# Reading a Helix Flanked by Acids: Substitutions Against a DUF4160 Protein

The target is a DUF4160 domain-containing protein from Phascolarctobacterium; the sequence shown may be a single domain of it. The binder is a small protein of three helices.

The site poses a mixed chemical problem. Its core is a target helix running from L74 to K85, which offers greasy L77, aromatic Y80, small A84 and the acids E78 and E81. Beside it lie E48 and a loop from S87 to K96 that carries E88, F91 and E94, but also the bases K89 and K96. A binder must cover apolar patches and answer acidic charge within a few residues of each other, without crowding its own bases against the target's lysines.

The starting binder meets this surface with two helices. In helix 1, L15, L18 and Y19 lie over L77, while R7, R11 and K14 reach the loop acids. In helix 2, K39, R46 and Q47 face H75, E78 and E81.

Structures and binding outcomes here are all computed: they reflect how good an interface is predicted to be, and no experiment stands behind them.

Target sequence: MKLPKYFLDKIAGYYLYYTKHCVIECMHAHASDRKLTEGGSAKFFVLEDGSTIIQNRGVLNDREILKIQKFIKLHYLEMYEKWAKDSEKGFYGENK

Starting binder, the first template: NETREERKFRRFMKLIRLYMKLIRDEKASREEKRDAVRKLARVLERQAGKFPPKFKKEIEEAFDRFEEVMKEQGMDDEDLEELKRVKEEFESQ

## Helix 2 opposite E81

Step 1 is Q47→N. When it is introduced into the template, predicted binding to the target is greatly improved, and N47 is carried forward. Q47 hydrogen-bonds to the target's E81; N47, with the same amide on a shorter side chain, only comes near it. Elsewhere, binder K39 gives up a hydrogen bond to H75 but now rests against E78, and binder R11 lies against K89. The shorter amide may let the helices settle differently, but these contacts don't account for so large a gain.

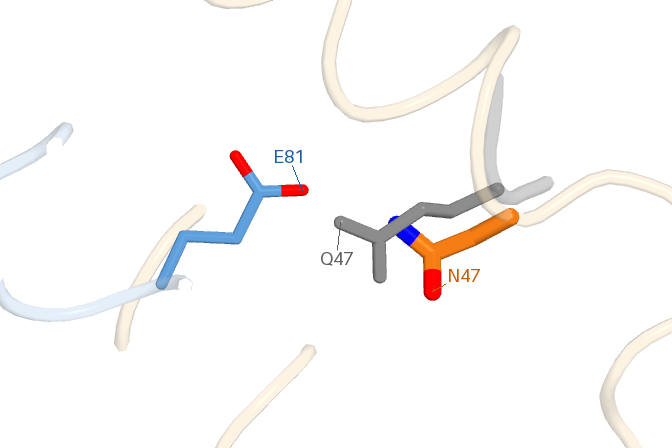
Close-up of Q47→N, with the old side chain in gray, the new one in orange and target residue E81 in blue. In every panel, a dashed line is a polar contact in that particular model; the description keeps to bonds found in a majority of the models.

## Helix 1 along Y80, A84 and the loop

Step 2 combines R11→M + L15→N + R17→Y + K39→L. Together they appear to impair predicted binding severely, and the template stands. Before the change, R11 hydrogen-bonds to the loop backbone at S87, E88 and K89, L15 covers L77, Y80 and E81, and K39 pairs with E78; R17 only skirts E48. The model finds no reliable placement for the variant, so its new contacts can't be read. Placing polar asparagine over an apolar patch and removing the charge opposite E78 are both plausible costs, but the set doesn't separate them.

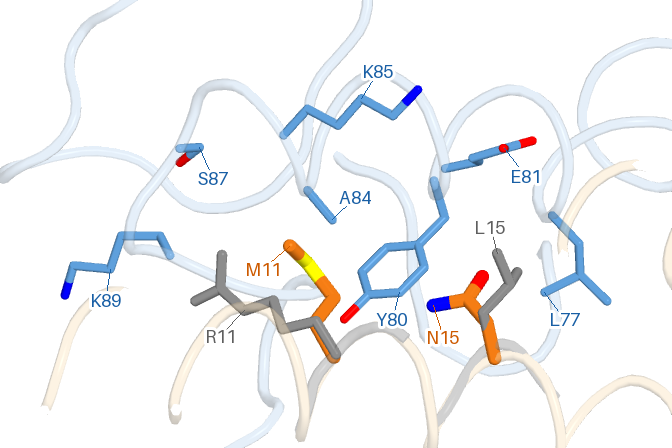
Close-up of R11→M + L15→N laid onto the earlier design's pose, with target residues L77, Y80, E81, A84, K85, S87 and K89.

Step 3 is R11→E. The variant is built from the template and, toward the target, is predicted to be neither stronger nor weaker, so R11 stays. E11 loses the backbone hydrogen bonds to S87, E88 and K89, keeps A84 and gains a hydrogen bond to Y80. Binder K14 also bonds to Y80 but drops its salt bridge with E48, while R7 loses its own with E88 and L15 leaves Y80. The new polar links to Y80 probably offset much of what is lost.

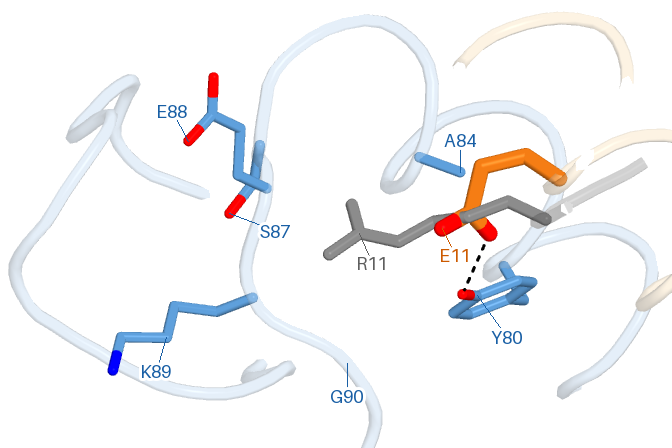
Close-up of R11→E, with target residues Y80, A84, S87, E88, K89 and G90.

Step 4 is R11→Y. As far as binding the target goes, this is predicted to be strongly detrimental, and it is not kept. Y11 lies against Y80 and A84 and still hydrogen-bonds to the backbone of E88, but the bonds to S87 and K89 are gone, as is R7's salt bridge with E88. Binder V43 picks up contact with E81. The lost polar contacts probably hurt, yet E11 gives up similar ones without penalty, so the contacts alone don't explain the size of this drop.

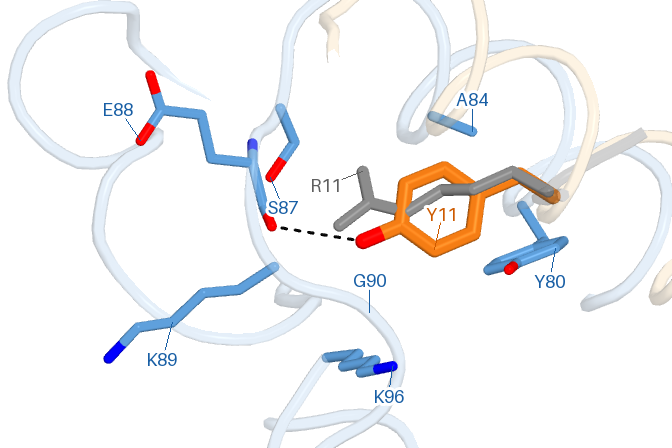
Close-up of R11→Y, with target residues Y80, A84, S87, E88, K89, G90 and K96.

## Helix 3, away from the contact surface

Step 5 is E61→K, in helix 3. Standing against the template: predicted to outperform it, and K61 becomes part of the template. Neither E61 nor K61 holds a steady contact with the target. The visible changes are elsewhere: R11 now also rests on Y80 and bonds to the S87 side chain, and N47 hydrogen-bonds to E81. Exchanging an acid for a base may suit a target surface rich in acids even at a distance, but that is only a tentative reading.

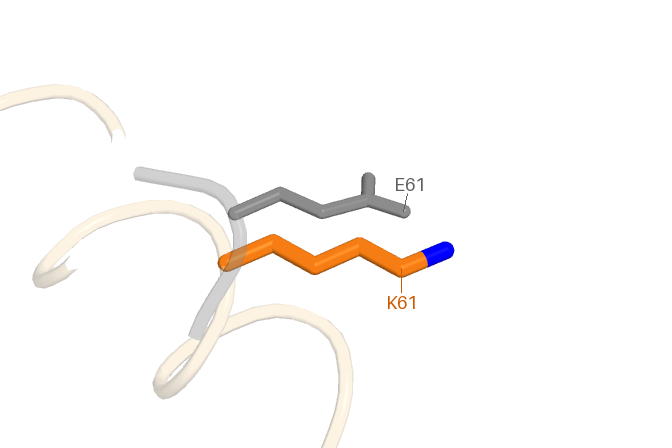
Close-up of E61→K, where no target residue is close enough to be drawn.

## Helix 2 at positions 43 and 47

Step 6 is V43→A. Introduced into the template, it leaves predicted binding essentially unchanged, and V43 stays. Valine only grazes the target's E81, and so does alanine. Trimming a small apolar side chain that does little at the interface would be expected to cost little.

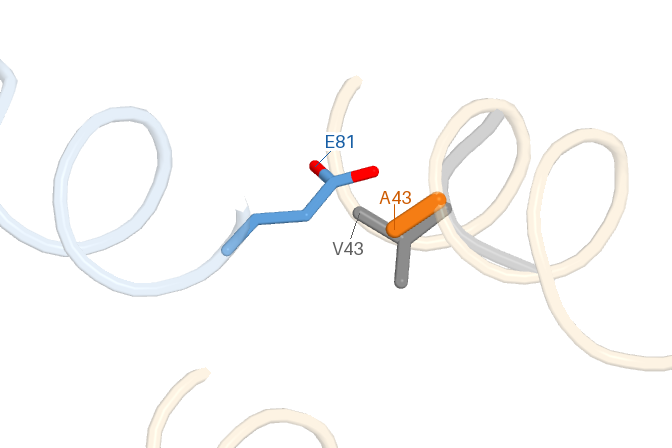
Close-up of V43→A, with target residue E81.

Step 7 is N47→P. It appears to impair predicted binding severely, and N47 is retained. In the template, N47 hydrogen-bonds to both E81 and K85 of the target. Proline has no side-chain amide to replace those bonds, and it fits poorly within a helix, so helix 2 itself may be disturbed. The model gives no dependable placement for P47.

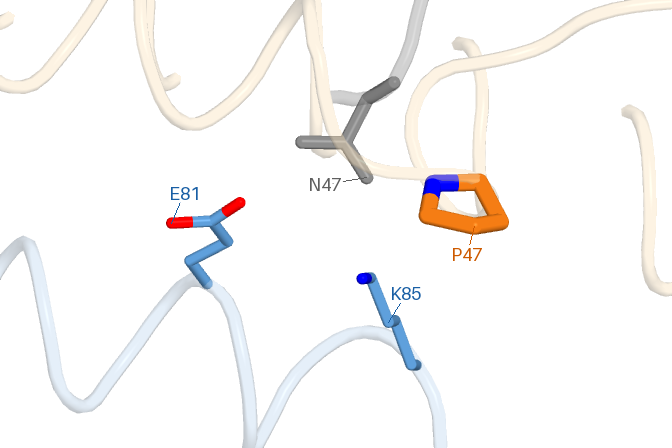
Close-up of N47→P laid onto the earlier design's pose, with target residues E81 and K85.

## Helix 1 facing E48, E88 and E94

Step 8 is K14→L. This variant of the template is predicted to be much the weaker binder of the two, and K14 remains. K14 forms salt bridges with E48 and E94 and lies along F91; L14 merely grazes Y80, F91 and E94. Some contacts appear elsewhere, including Y19 to the backbone of E78 and K39 to H75, while R10 leaves K96 and R11 loses Y80 and its bond to the S87 side chain. The likeliest cost is charge: neutral leucine can't pair with the two acids.

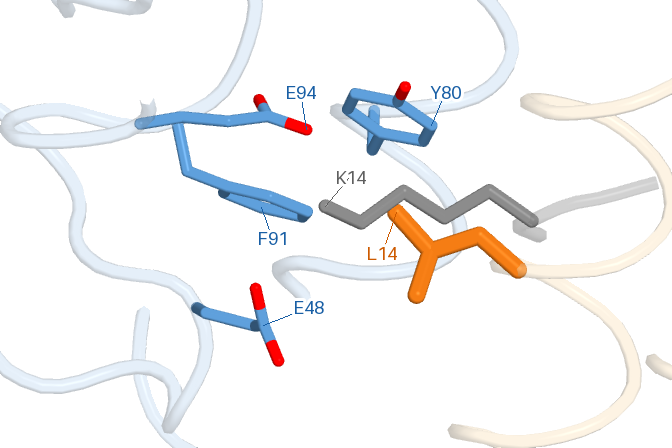
Close-up of K14→L, with target residues E48, Y80, F91 and E94.

Step 9 is R7→Y. For binding the target, it is predicted to be detrimental, and R7 stays. R7 rests on E88; Y7 does too, and adds a hydrogen bond to that residue's backbone. The losses fall on its neighbor: R11 gains a bond to Y80 but gives up those to the S87 side chain and the E88 backbone, along with its contact with K89. The bulky ring may be disturbing R11, which would outweigh its own new bond.

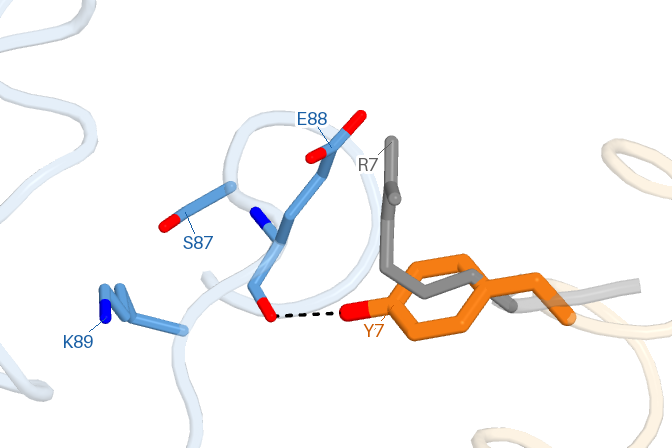
Close-up of R7→Y, with target residues S87, E88 and K89.

## Helix 2 opposite E78

Step 10 is K39→A. Standing against the template: predicted to underperform it, so K39 is kept. K39 has a salt bridge with E78; A39 still touches that residue but has no charge to offer it. Binder R42 forms a salt bridge with E78 instead, E32 reaches L74 and V43 meets E81. Against that, R11 loses its bond to the S87 side chain, K14 its contact with E48 and N47 its bond to K85. R42 apparently makes up for only part of the missing lysine.

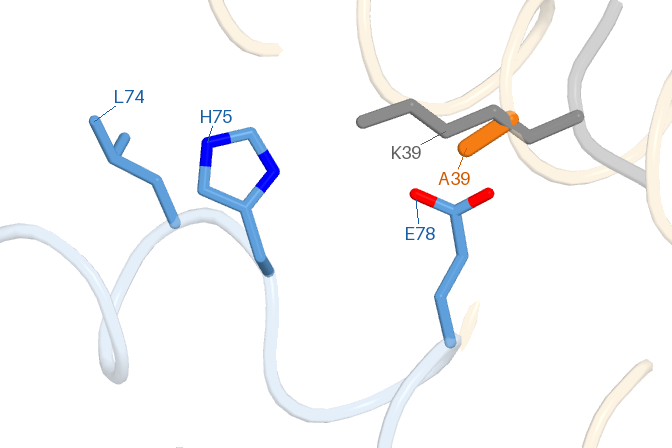
Close-up of K39→A, with target residues L74, H75 and E78.

## Helix 1 from R7 to Y19

Step 11 is R11→L. When it is introduced into the template, predicted binding is greatly weakened, and R11 stays in place. The arginine lies across Y80, A84, E88 and K89 and bonds to S87 and the loop backbone. L11 keeps only A84, and K14 loses its contact with F91. Leucine is shorter and can't hydrogen-bond, so it probably leaves both Y80 and the loop unanswered.

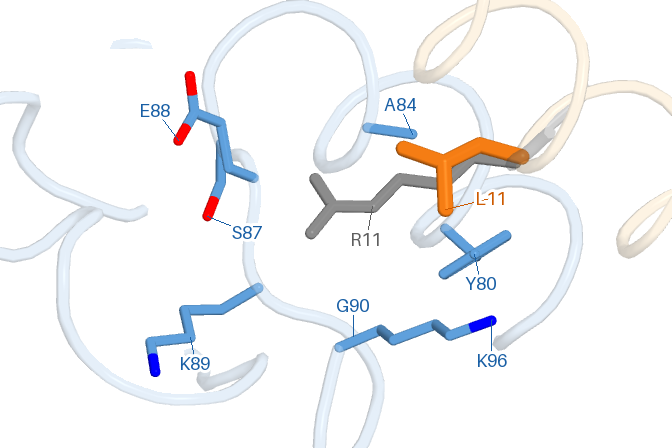
Close-up of R11→L, with target residues Y80, A84, S87, E88, K89, G90 and K96.

Step 12 is R7→L. It appears to have no real effect on predicted binding, and the template is unchanged. L7 only skims E88 and K96, and R10 loses its contact with K96. Meanwhile binder R4 forms a salt bridge with E88. A nearby base taking over the acid may be why losing the charge at position 7 goes unpunished.

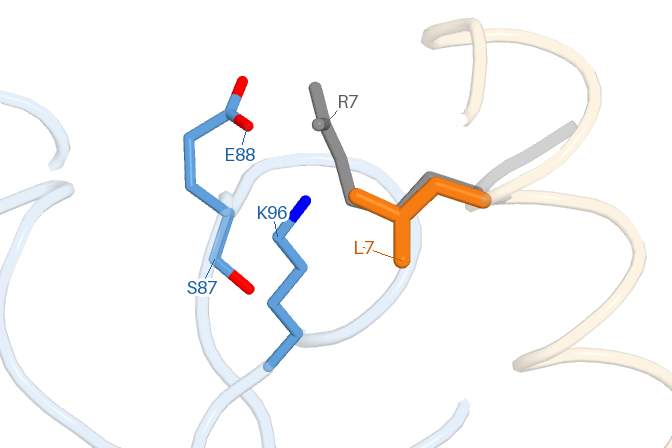
Close-up of R7→L, with target residues S87, E88 and K96.

Step 13 combines R7→Q + L15→I + K39→I + N47→S. Built from the template, this variant is predicted to be by far the weaker binder, and none of the four is carried forward. In the template, R7 rests on E88, L15 covers L77, Y80 and E81, K39 pairs with E78, and N47 bonds to E81 and K85. No trustworthy placement emerges for the variant. Isoleucine can't replace lysine's charge opposite E78, which may contribute, but the share of each substitution is unknown.

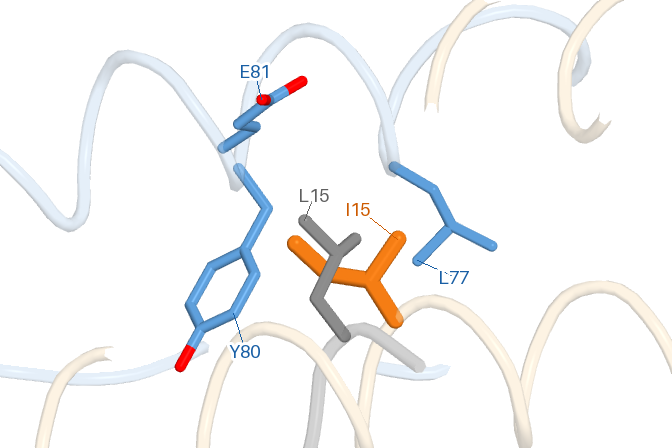
Close-up of L15→I, with target residues L77, Y80 and E81.

Step 14 combines R10→H + R11→K + L18→M + Y19→Q. As a set they are predicted to be strongly detrimental to binding the target, and the template stands. They alter R10 beside K96, R11 over Y80 and the loop, L18 among E48, L77 and F91, and Y19 over L77. The variant has no settled pose to compare. Polar glutamine in place of an aromatic ring over L77 is one plausible cost, though nothing here isolates it.

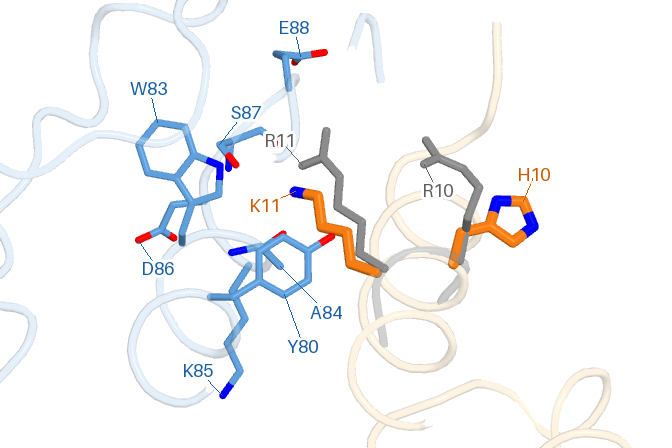
Close-up of R11→K + R10→H laid onto the earlier design's pose, with target residues Y80, W83, A84, K85, D86, S87 and E88.

Step 15 is L18→F. Standing against the template: predicted to underperform it by a wide margin, so L18 stays. L18 nestles among E48, L77 and F91. Phenylalanine is also apolar, so greasiness alone is not enough here; its larger ring may simply not fit the space. The model offers no reliable placement that could confirm this.

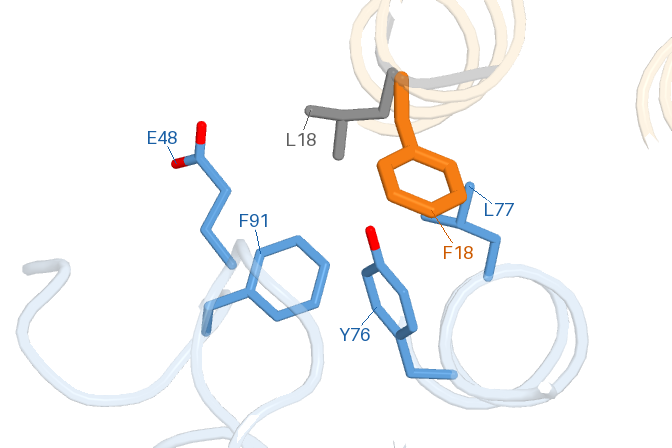
Close-up of L18→F laid onto the earlier design's pose, with target residues E48, Y76, L77 and F91.

## Position 11 together with helices 2 and 3

Step 16 combines R11→M + A36→N + V43→A + P53→K. Introduced together into the template, they improve predicted binding, and all four are carried forward. M11 gives up R11's loop contacts but still lies on Y80 and A84. N36 and K53, like the residues they replace, have no steady contact, and position 43 still only grazes E81. Binder K8 now rests against K85. Methionine's long apolar side chain may suit Y80, but the gain belongs to the set; only V43→A has been seen alone, where it was neutral.

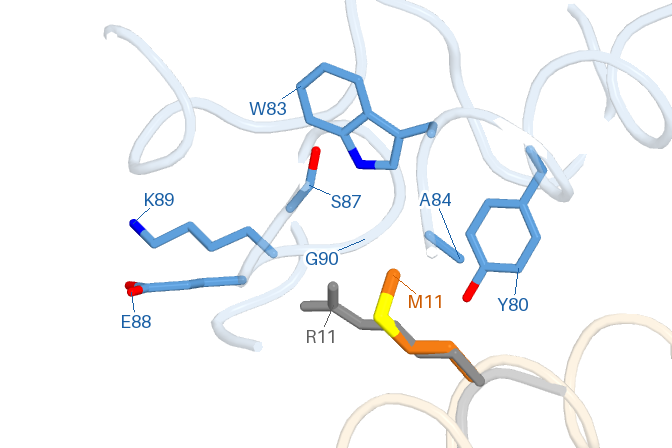
Close-up of R11→M, with target residues Y80, W83, A84, S87, E88, K89 and G90.

Step 17 combines R4→E + M11→D + K14→H + Y19→M. Together they appear to impair predicted binding severely, and the template is kept. In it, R4 grazes K85, M11 lies on Y80 and A84, K14 pairs with E48 and E94, and Y19 covers L77. The variant's pose is not dependable. The set adds acids and removes a lysine on a surface already rich in acids, which probably hurts, though no single substitution can be blamed.

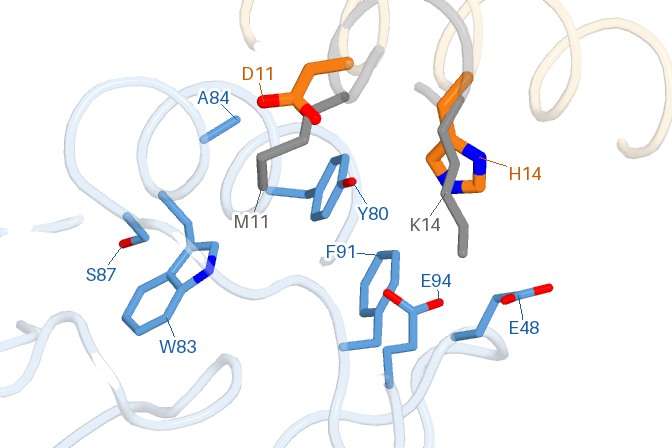
Close-up of K14→H + M11→D laid onto the earlier design's pose, with target residues E48, Y80, W83, A84, S87, F91 and E94.

Step 18 combines E5→K + L18→G + R30→Q + Q73→E. The variant, built from the template, is predicted to be the weaker binder, and the template holds. G18 only grazes L77, losing E48 and F91. Positions 5, 30 and 73 have no steady contact before or after. R4 and R7 both form salt bridges with E88, while K8 leaves K85 and R10 moves off K96. Glycine has no side chain to fill leucine's place, a likely cost, but the other three changes share the result.

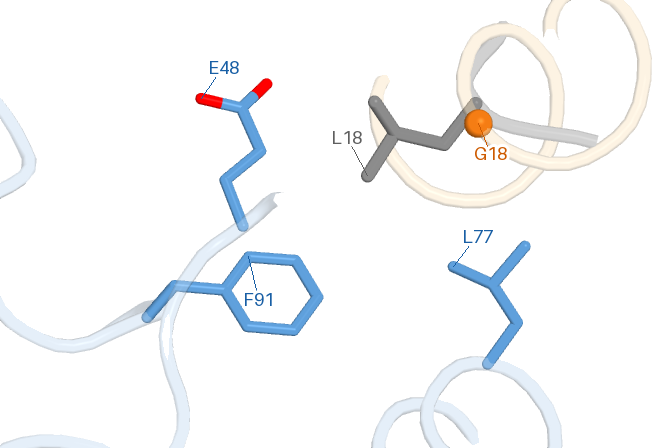
Close-up of L18→G, with target residues E48, L77 and F91.

## The best design and what this target wants

The best design overall is the template set by R11→M + A36→N + V43→A + P53→K, which also carries Q47→N and E61→K. It is predicted to bind far better than the starting binder.

Final binder: NETREERKFRMFMKLIRLYMKLIRDEKASREEKRDNVRKLARALERNAGKFPKKFKKEIEKAFDRFEEVMKEQGMDDEDLEELKRVKEEFESQ

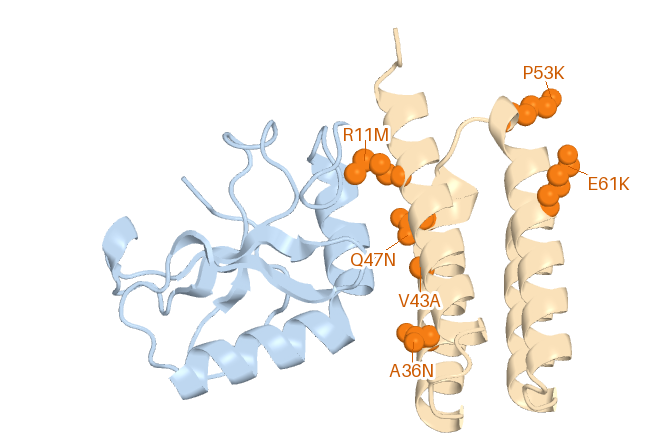
The whole final complex, with the target in pale blue, the binder in pale orange and the side chains that differ from the start as orange spheres.

The predictions favor a binder whose first helix alternates grease and positive charge. Position 14 wants a lysine between E48 and E94: leucine there, tested alone, is heavily penalized. Position 18 wants leucine against L77 and F91. Phenylalanine alone fares far worse, and glycine and methionine appear only in sets that lose. Leucine at 15 and tyrosine at 19 also cover L77, but their replacements were never tested alone, so their importance is likely rather than shown.

On helix 2, position 39 favors lysine opposite E78; alanine is worse. Position 47 favors asparagine near E81, over the longer glutamine and especially over proline.

Position 11 resists a simple rule. Arginine and glutamate come out level, tyrosine and leucine far worse, and methionine sits in one set that wins and one that loses. Position 7 tolerates leucine but not tyrosine, and position 43 accepts valine or alanine.

What to avoid, then, is neutralizing the lysines that face E48, E78 and E94, changing the size of the leucine at 18, or putting proline into helix 2 at 47. Residues beyond the interface deserve attention too: E61→K is predicted to help without touching the target, for reasons the contacts leave open.